# Designing an antibody Fv against a DUF3343 domain protein

This site on a DUF3343 domain-containing protein from Lachnospiraceae mixes greasy and polar chemistry. Leucines and a phenylalanine lie among acidic side chains, glutamines and a lysine, so a binder has to cover nonpolar surface without stranding the polar groups around it.

Target sequence: MHQMDYYYILAFENTRDAMTALSLSREQIRALIMPIPSDISSGCGLALRFPDSTEEQILSFCQKLDFPCTLYKMVTAKVNGRRAVTKLFQQQHS

Starting Fv: VH: EVQLQQSGAELVRPGALVKLSCKASGFIFTELFIHWVKQRPEQGLEWIGWIYAASGSTVYDPRFRGKASITADTSSNTAYLQLSSLTSEDAAVYYCATPVRRGGLRLEYWGQGTTLTVSA VL: DIQMTQSPSSLFASLGGKVTITCKASQDIKKFLAWFQHKPGKGPRLLIHYAKKLAPGIPSRFSGSGSGRDYSFSISNLEPEDIATYYCLQAINYWTFGGGTKLEIK

Here is the predicted structure of the unmutated complex.
Amino acid sequence: MHQMDYYYILAFENTRDAMTALSLSREQIRALIMPIPSDISSGCGLALRFPDSTEEQILSFCQKLDFPCTLYKMVTAKVNGRRAVTKLFQQQHS
Amino acid sequence: EVQLQQSGAELVRPGALVKLSCKASGFIFTELFIHWVKQRPEQGLEWIGWIYAASGSTVYDPRFRGKASITADTSSNTAYLQLSSLTSEDAAVYYCATPVRRGGLRLEYWGQGTTLTVSA
Amino acid sequence: DIQMTQSPSSLFASLGGKVTITCKASQDIKKFLAWFQHKPGKGPRLLIHYAKKLAPGIPSRFSGSGSGRDYSFSISNLEPEDIATYYCLQAINYWTFGGGTKLEIK
């Protein structure tokens, strides 16, 4: 089966929120904690990656979070050594 | 504030197709998840699905797959619910709702509802 | 597929009294549960989210509790405007409403 054309990376304002999101992901969605990729600027050096999940499943998970976070799509293909990054979803304090 | 304004009542025949609308105003539409909910007087509330307006990604309750199709038009800030092959069981009030960006479980804003009547 | 069993289906109470409504999930929903009030001619109103957190502007006479599969919702000091149908909603896997509880005040 061909896998996704995108890496999905969820970035947070701080480490506590990243670890809370990782904890909430257990038994919900496969998530891997990782260093934030250099192509992405964020408030802390940790992110979650969601291998093996559809965009819809990842967005469903993001809706469960109640603290600031930003979901990025990173194109798997490189152009001039870089991957294109777009912001798919962002949650802020109201 | 987000305001959700739904289209007016519909009267349709069995077997037909209908498209209901939900216009969002007072917020950035592309940041919204728009949910659709069916309400029959004796059956209570049933969740149909959601759309994420920015990407068009949708999730449906399995019971509505093949019945419902949710779309969004970012140029008009409007989400749509299309219902196909209508039967008397589709006669209901349909609501759109959004959890807004305060945390994802809060369906805080609801449209006024659209009444769908299905008659021969 | 998560089933939500809401009890009772209807309820009679007195002004100033207290009522309790329950929802039982078919599996652990990890407090991803909300409570709504629904009156005819209007969209539902969010009362409680994440099992026990009051929505903005909701008075503290509304309360929620529970964890795992078992959740409760209570209204104390009942007022005439509390006549409505109440629903629980789980949102851990898809979104499923309970069957509803019609509250009448005599």

All structures and outcomes described here are computed, and none has been measured. Binder residues carry H: for the heavy chain or L: for the light chain, and residues without a prefix belong to the target. Numbering runs sequentially along each chain. Each variant is made from the best design so far and compared with it.

## L:A91S/L:I92F

In CDR-L3, L:A91 only grazes K64, while L:I92 rests against Q28 and K64 and hydrogen-bonds to K64 through its backbone. The variant ranks worse than the starting design.

Serine adds no contact. Phenylalanine keeps Q28 and the backbone bond but stops packing against K64, and H:Y52 loses its packing with L88. Reduced nonpolar contact may be the cause, though the substitutions cannot be judged separately.

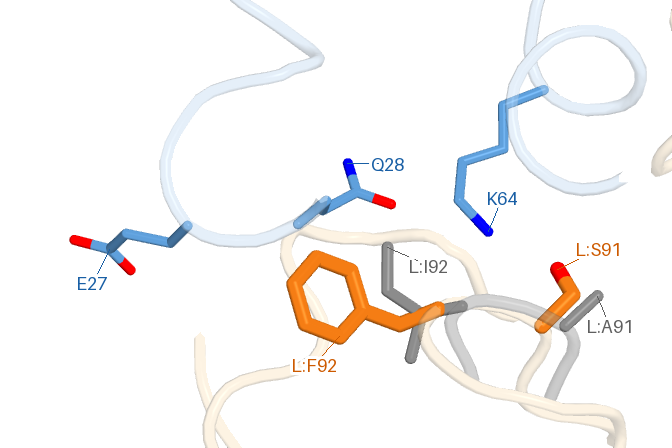
L:A91S/L:I92F near E27, Q28 and K64, with old side chains in gray, new ones in orange and target residues in blue. Throughout, dashed lines are the polar contacts of just the one model drawn; the text counts only contacts that most of the models share.

## H:Y52N/H:S57T

In CDR-H2, H:Y52 covers L59, L88 and F89 and hydrogen-bonds to the L88 backbone. H:S57 bonds to E55 and touches E56. By the model, this variant is less likely to bind.

Asparagine retains L59 and the backbone bond but no longer packs against L88 or F89. Threonine keeps the serine's contacts and adds L59. Removing an aromatic ring from a hydrophobic patch is the more plausible cost.

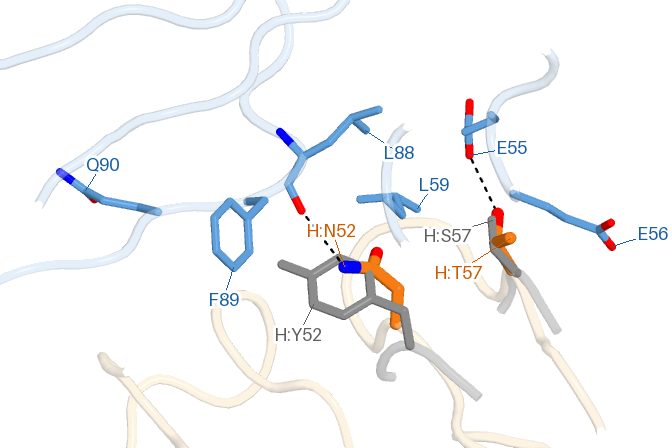
H:Y52N/H:S57T beside E55, E56, L59, L88 and F89.

## H:S57N/H:L105F

H:S57 bonds to E55 and lies against E56, and H:L105 in CDR-H3 just brushes Q63. With both replaced, the design is expected to be a weaker binder.

Asparagine bonds to E56 instead of E55 and reaches L59, while phenylalanine gains nothing. H:S55 also releases E55 and H:Y52 releases L88, which suggests that CDR-H2 sits less well.

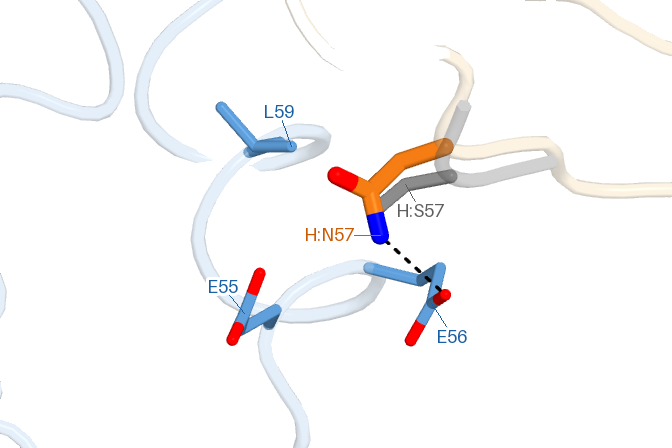
H:S57N with E55, E56 and L59.

## H:V59F/L:F32W

Both substitutions add bulk: H:V59 in CDR-H2 touches E56, and L:F32 in CDR-L1 lies against L24 and K64. The pair ranks worse.

The larger residues keep the same partners, and the light chain gains contacts with E27, S60 and K64. However, H:Y52 again loses L88 and H:S55 loses E55, losses that seem to outweigh the gains.

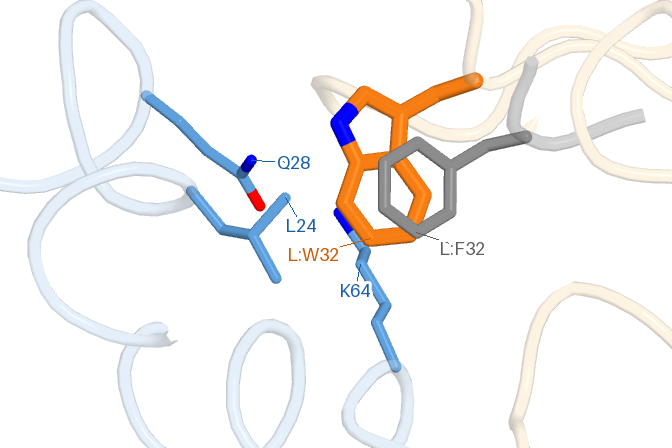
L:F32W beside L24, Q28 and K64.

## H:G103Y

H:G103 in CDR-H3 has no side chain and only skims D66 and Q91. The tyrosine variant is more likely to bind, by the model, and becomes the best design so far.

The ring lies across K64, L65 and D66. Its neighbors adjust: H:R101 gains a backbone bond to Q91 and contact with S94, and H:R102 trades S94 for F89. Covering this extra surface probably more than pays for a lost salt bridge between L:K53 and D66.

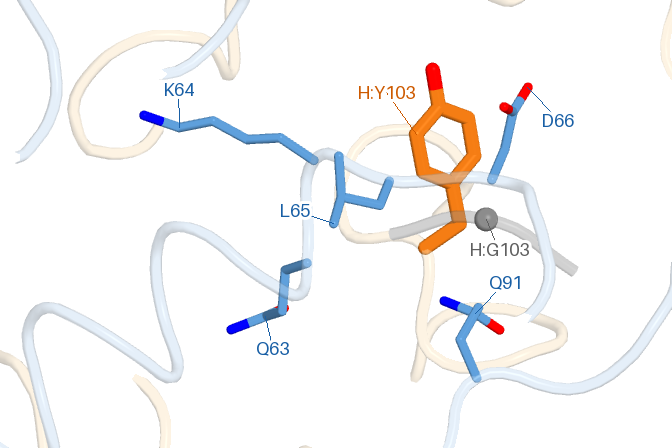
H:G103Y with Q63, K64, L65, D66 and Q91.

## H:S55R/H:V59T

These CDR-H2 positions face the acidic end of a helix, where H:S55 bonds to E55 and H:V59 touches E56. The variant ranks far worse than the best design so far.

Arginine forms a salt bridge with E55 and reaches L88, but threonine hardly meets E56. Hydrogen bonds from H:Y52, H:R101 and H:R102 to L88, Q91 and Q90, respectively, disappear. The new charge pair apparently cannot make up for this disruption.

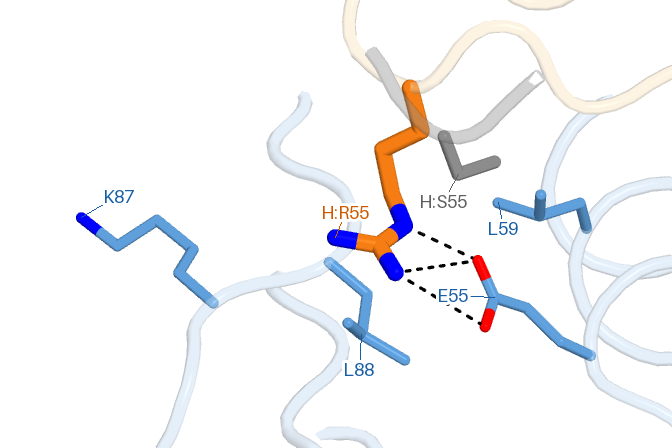
H:S55R among E55, L59, K87 and L88.

## H:G104S/L:F32Y

H:G104 in CDR-H3 shares a backbone-to-backbone hydrogen bond with Q63, and L:F32 contacts L24 and K64. The model finds the variant far less likely to bind.

It yields no reliable arrangement of the complex, so contacts cannot explain the result or show which substitution is responsible.

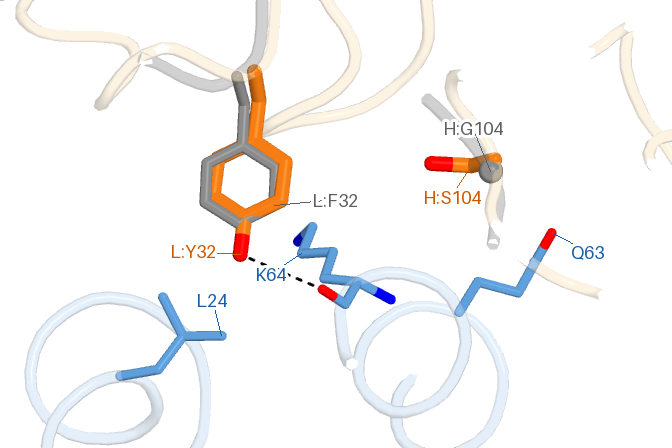
H:G104S/L:F32Y with L24, Q63 and K64.

## H:V59N/L:A91I

H:V59 leans on E56, and L:A91 sits at the fringe of K64. A weaker binder is expected from this pair.

Asparagine adds a hydrogen bond to E56, while isoleucine remains marginal. Packing grows around Q63 and Q91, but the bonds from H:H35 to Q63 and from H:R101 to Q91 are lost. The new bond, which probably competes with water, may be worth less than those given up.

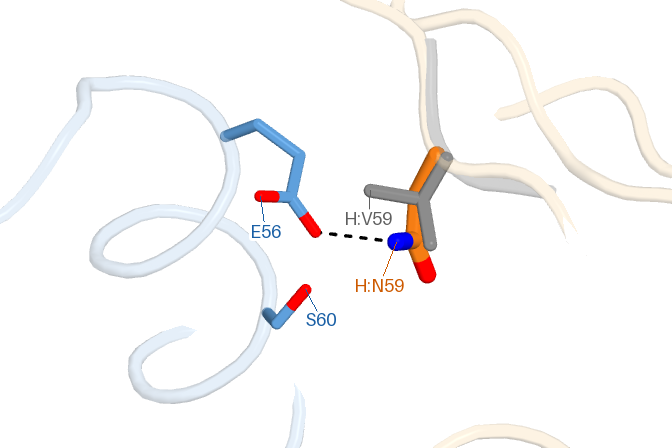
H:V59N next to E56 and S60.

## H:R101T

H:R101 in CDR-H3 engages the target's C-terminal stretch. Its backbone bonds to Q91, and its side chain bonds to the H93 backbone and touches S94. With threonine here, the design ranks far worse.

The Q91 and S94 contacts survive, but the H93 bond is gone. The cost belongs to this substitution alone and likely reflects the loss of arginine's reach, its positive charge, or both.

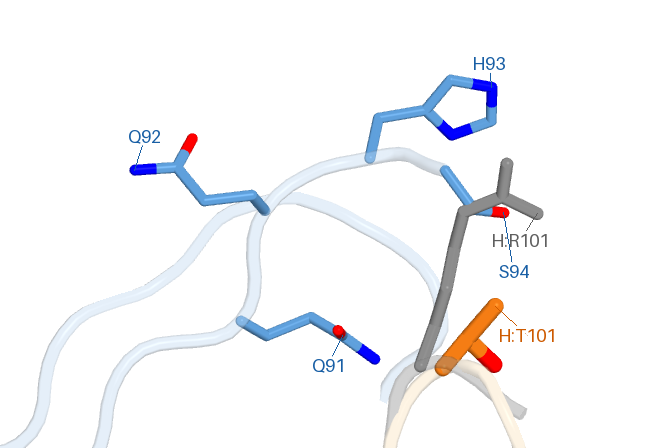
H:R101T alongside Q91, Q92, H93 and S94.

## H:S55V/H:S57A

Both serines hydrogen-bond to E55, and H:S57 also touches E56. Without their hydroxyls, the design is expected to be a much weaker binder.

The Fv shifts on the target. Valine finds no lasting partner, alanine ends up skimming L22 and I33, and CDR-H3 loses contacts with F89, Q91 and S94. Together, the serines appear to help hold the binder in position.

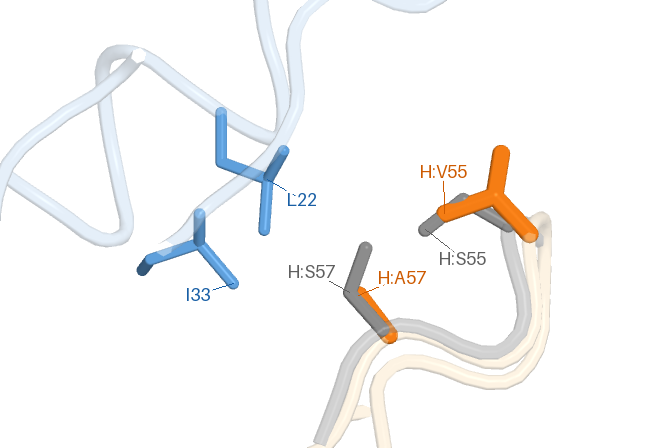
H:S55V/H:S57A near L22 and I33, with the old binder overlaid on the new pose.

## H:E31G/H:R102S

H:E31 in CDR-H1 hydrogen-bonds to Q92. H:R102 in CDR-H3 lies against F89 and Q92 and bonds to Q91 and the Q90 backbone. This variant ranks better, and both substitutions join H:G103Y in the best design so far.

Glycine makes no lasting contact and serine keeps only F89, so the contacts at these positions do not explain the gain. Perhaps the long charged side chains cost more to immobilize and strip of water than their bonds return.

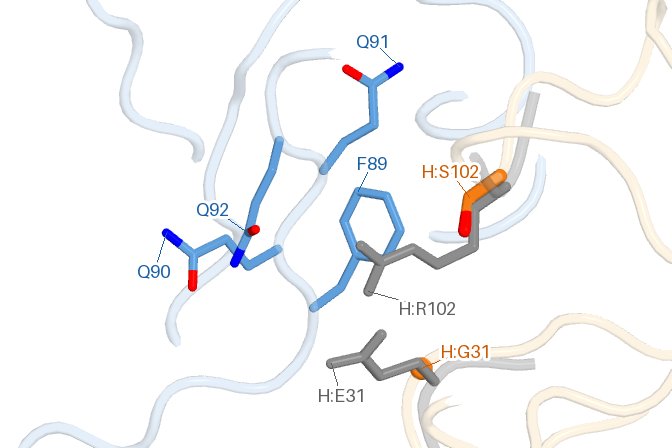
H:E31G/H:R102S with F89, Q90, Q91 and Q92.

## H:Y52W/L:A91Y

H:Y52 occupies the patch formed by L59, L88 and F89, while L:A91 scarcely reaches K64. Enlarging both makes binding far less likely, by the model.

Tryptophan reproduces the old contacts, and the new tyrosine settles against K64. Meanwhile H:Y103 loses K64 and L65, and H:R101 loses its Q91 bond. L:Y91 may be crowding CDR-H3, although an effect of the tryptophan cannot be excluded.

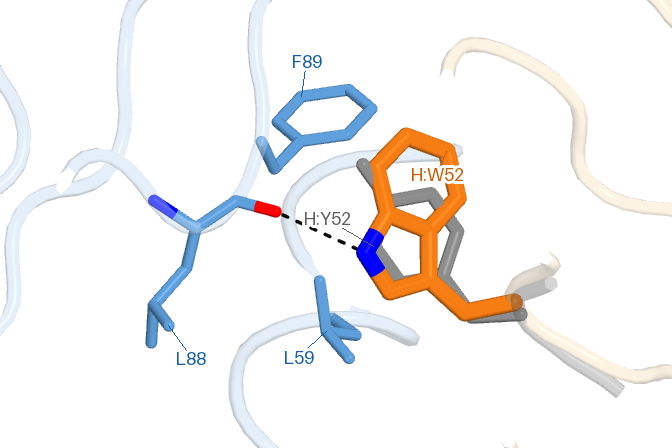
H:Y52W against L59, L88 and F89.

## L:K30R

L:K30 in CDR-L1 forms a salt bridge with E27. The arginine variant ranks about the same and is not carried forward.

Arginine leaves E27, bonds to the backbone of S23, L24 and R26, and rests against L24. The two arrangements seem to be of similar value.

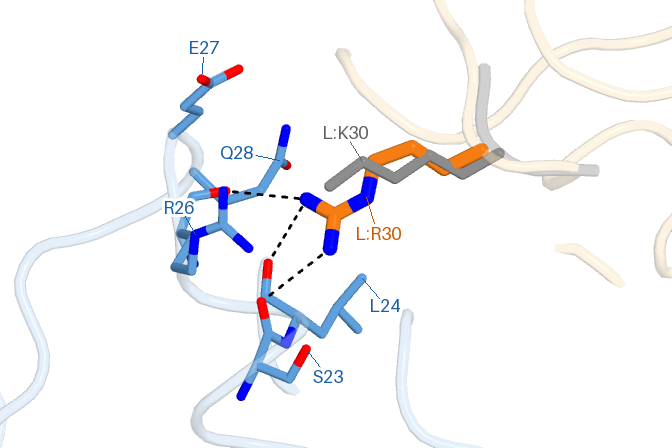
L:K30R with S23, L24, R26, E27 and Q28.

## H:S57T/H:R101Y

H:S57 contacts E55 and E56. In the best design so far, H:R101 forms a salt bridge with D66 in addition to meeting Q91 and S94. The variant is expected to be a far weaker binder.

Threonine again keeps the serine's contacts and adds L59. Tyrosine preserves the Q91 backbone bond and swaps S94 for Q92, but cannot form the salt bridge. Given the H:R101T result, losing arginine is the likelier cause.

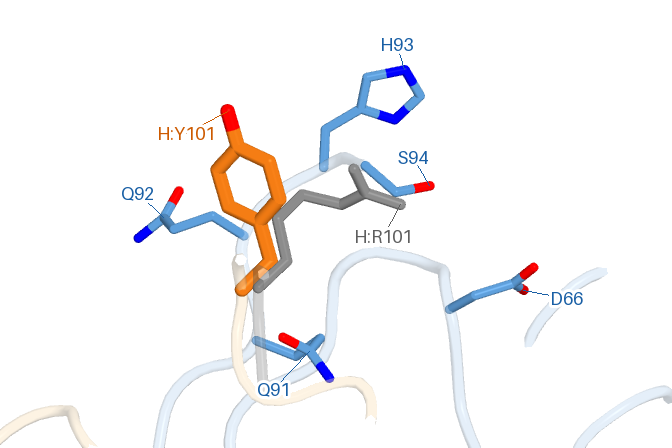
H:R101Y near D66, Q91, Q92, H93 and S94.

## H:F33N/H:Y52L

H:F33 in CDR-H1 covers L59, Q63 and F89, and H:Y52 covers L59, L88 and F89. Replacing both rings gives a design that ranks far worse.

The model cannot place this Fv with confidence, leaving no new contacts to inspect. A reasonable inference is that the smaller side chains cover the hydrophobic patch too poorly.

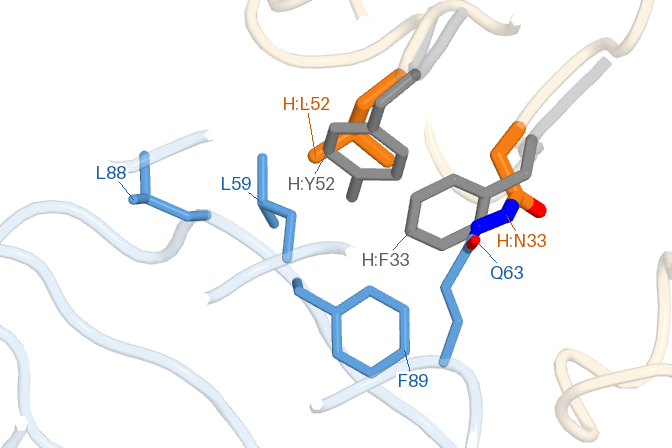
H:F33N/H:Y52L with L59, Q63, L88 and F89.

## H:P99A

H:P99, at the base of CDR-H3, makes only glancing contact with Q63. By the model, the alanine variant is less likely to bind.

Alanine has no steady partner. H:W50 loses L59, and H:Y103 exchanges K64 for Q91. Proline restricts the backbone, so it probably contributes by shaping the loop and positioning other residues.

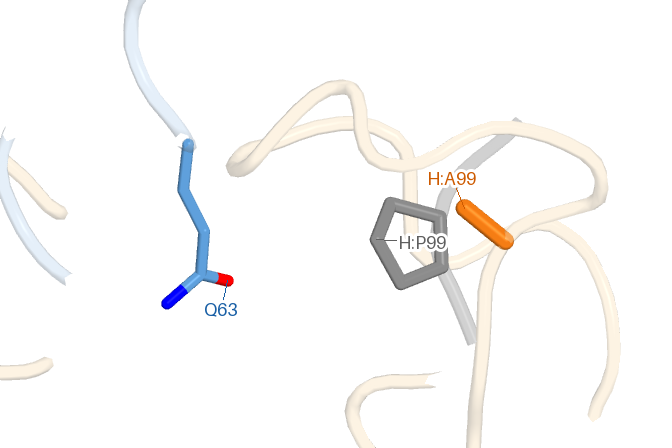
H:P99A near Q63.

## H:G104K

H:G104 bonds backbone to backbone with Q63. Lysine leaves the expected binding about unchanged, and the glycine stays.

The long side chain lies along Q63, F89 and Q91. The backbone bond disappears, as do those from H:H35 to Q63 and from H:R101 to Q91. Added packing seems to balance lost hydrogen bonds, so this position does not strictly require glycine.

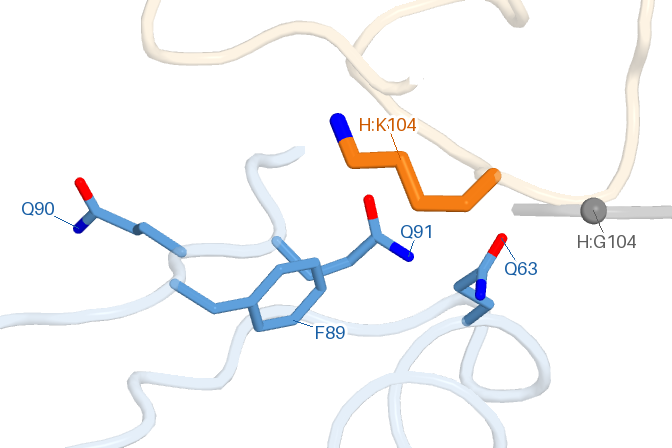
H:G104K among Q63, F89, Q90 and Q91.

## The design with H:E31G/H:R102S/H:G103Y

The best design overall carries H:E31G/H:R102S/H:G103Y. It ranks far better than the start, and its interface is predicted with confidence.

Final sequence: VH: EVQLQQSGAELVRPGALVKLSCKASGFIFTGLFIHWVKQRPEQGLEWIGWIYAASGSTVYDPRFRGKASITADTSSNTAYLQLSSLTSEDAAVYYCATPVRSYGLRLEYWGQGTTLTVSA VL: DIQMTQSPSSLFASLGGKVTITCKASQDIKKFLAWFQHKPGKGPRLLIHYAKKLAPGIPSRFSGSGSGRDYSFSISNLEPEDIATYYCLQAINYWTFGGGTKLEIK

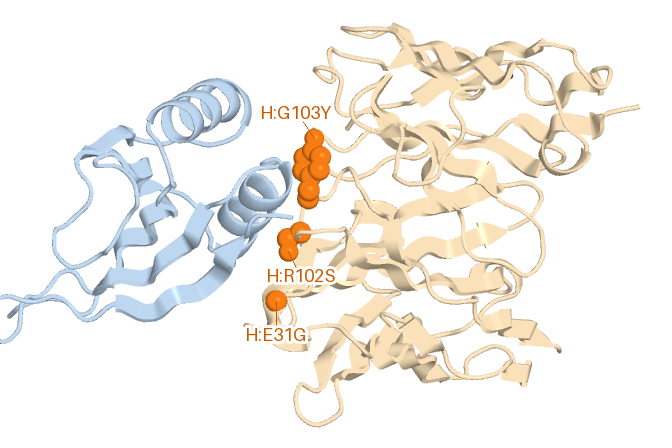
The whole final complex, with the target in pale blue, the binder in pale orange and the side chains that differ from the start as orange spheres.

## What this target wants from a binder

The predictions favor aromatic cover in two places. H:F33 and H:Y52 cover the patch of L59, L88 and F89, with H:W50 alongside, and H:Y103 spans K64, L65 and D66. On the light chain, L:F32 and L:I92 supply further nonpolar contact around K64.

Around this core, the favored design has small hydroxyl side chains at H:S55 and H:S57 for E55, and a long positive one at H:R101 for D66 and the C-terminal stretch. H:H35 bonds to Q63, and H:P99 probably shapes CDR-H3. The small residues H:G31 and H:S102 are preferred as a pair, while L:K30 tolerates arginine and H:G104 tolerates lysine.

The predictions argue against replacing H:R101 or H:P99, removing both serine hydroxyls, or stripping the rings from the hydrophobic patch. Added bulk in CDR-H2 or at L:A91 is also suspect, although that evidence comes only from paired substitutions. A new salt bridge or hydrogen bond tends not to help when existing bonds to E55, L88 or Q91 are lost along with it.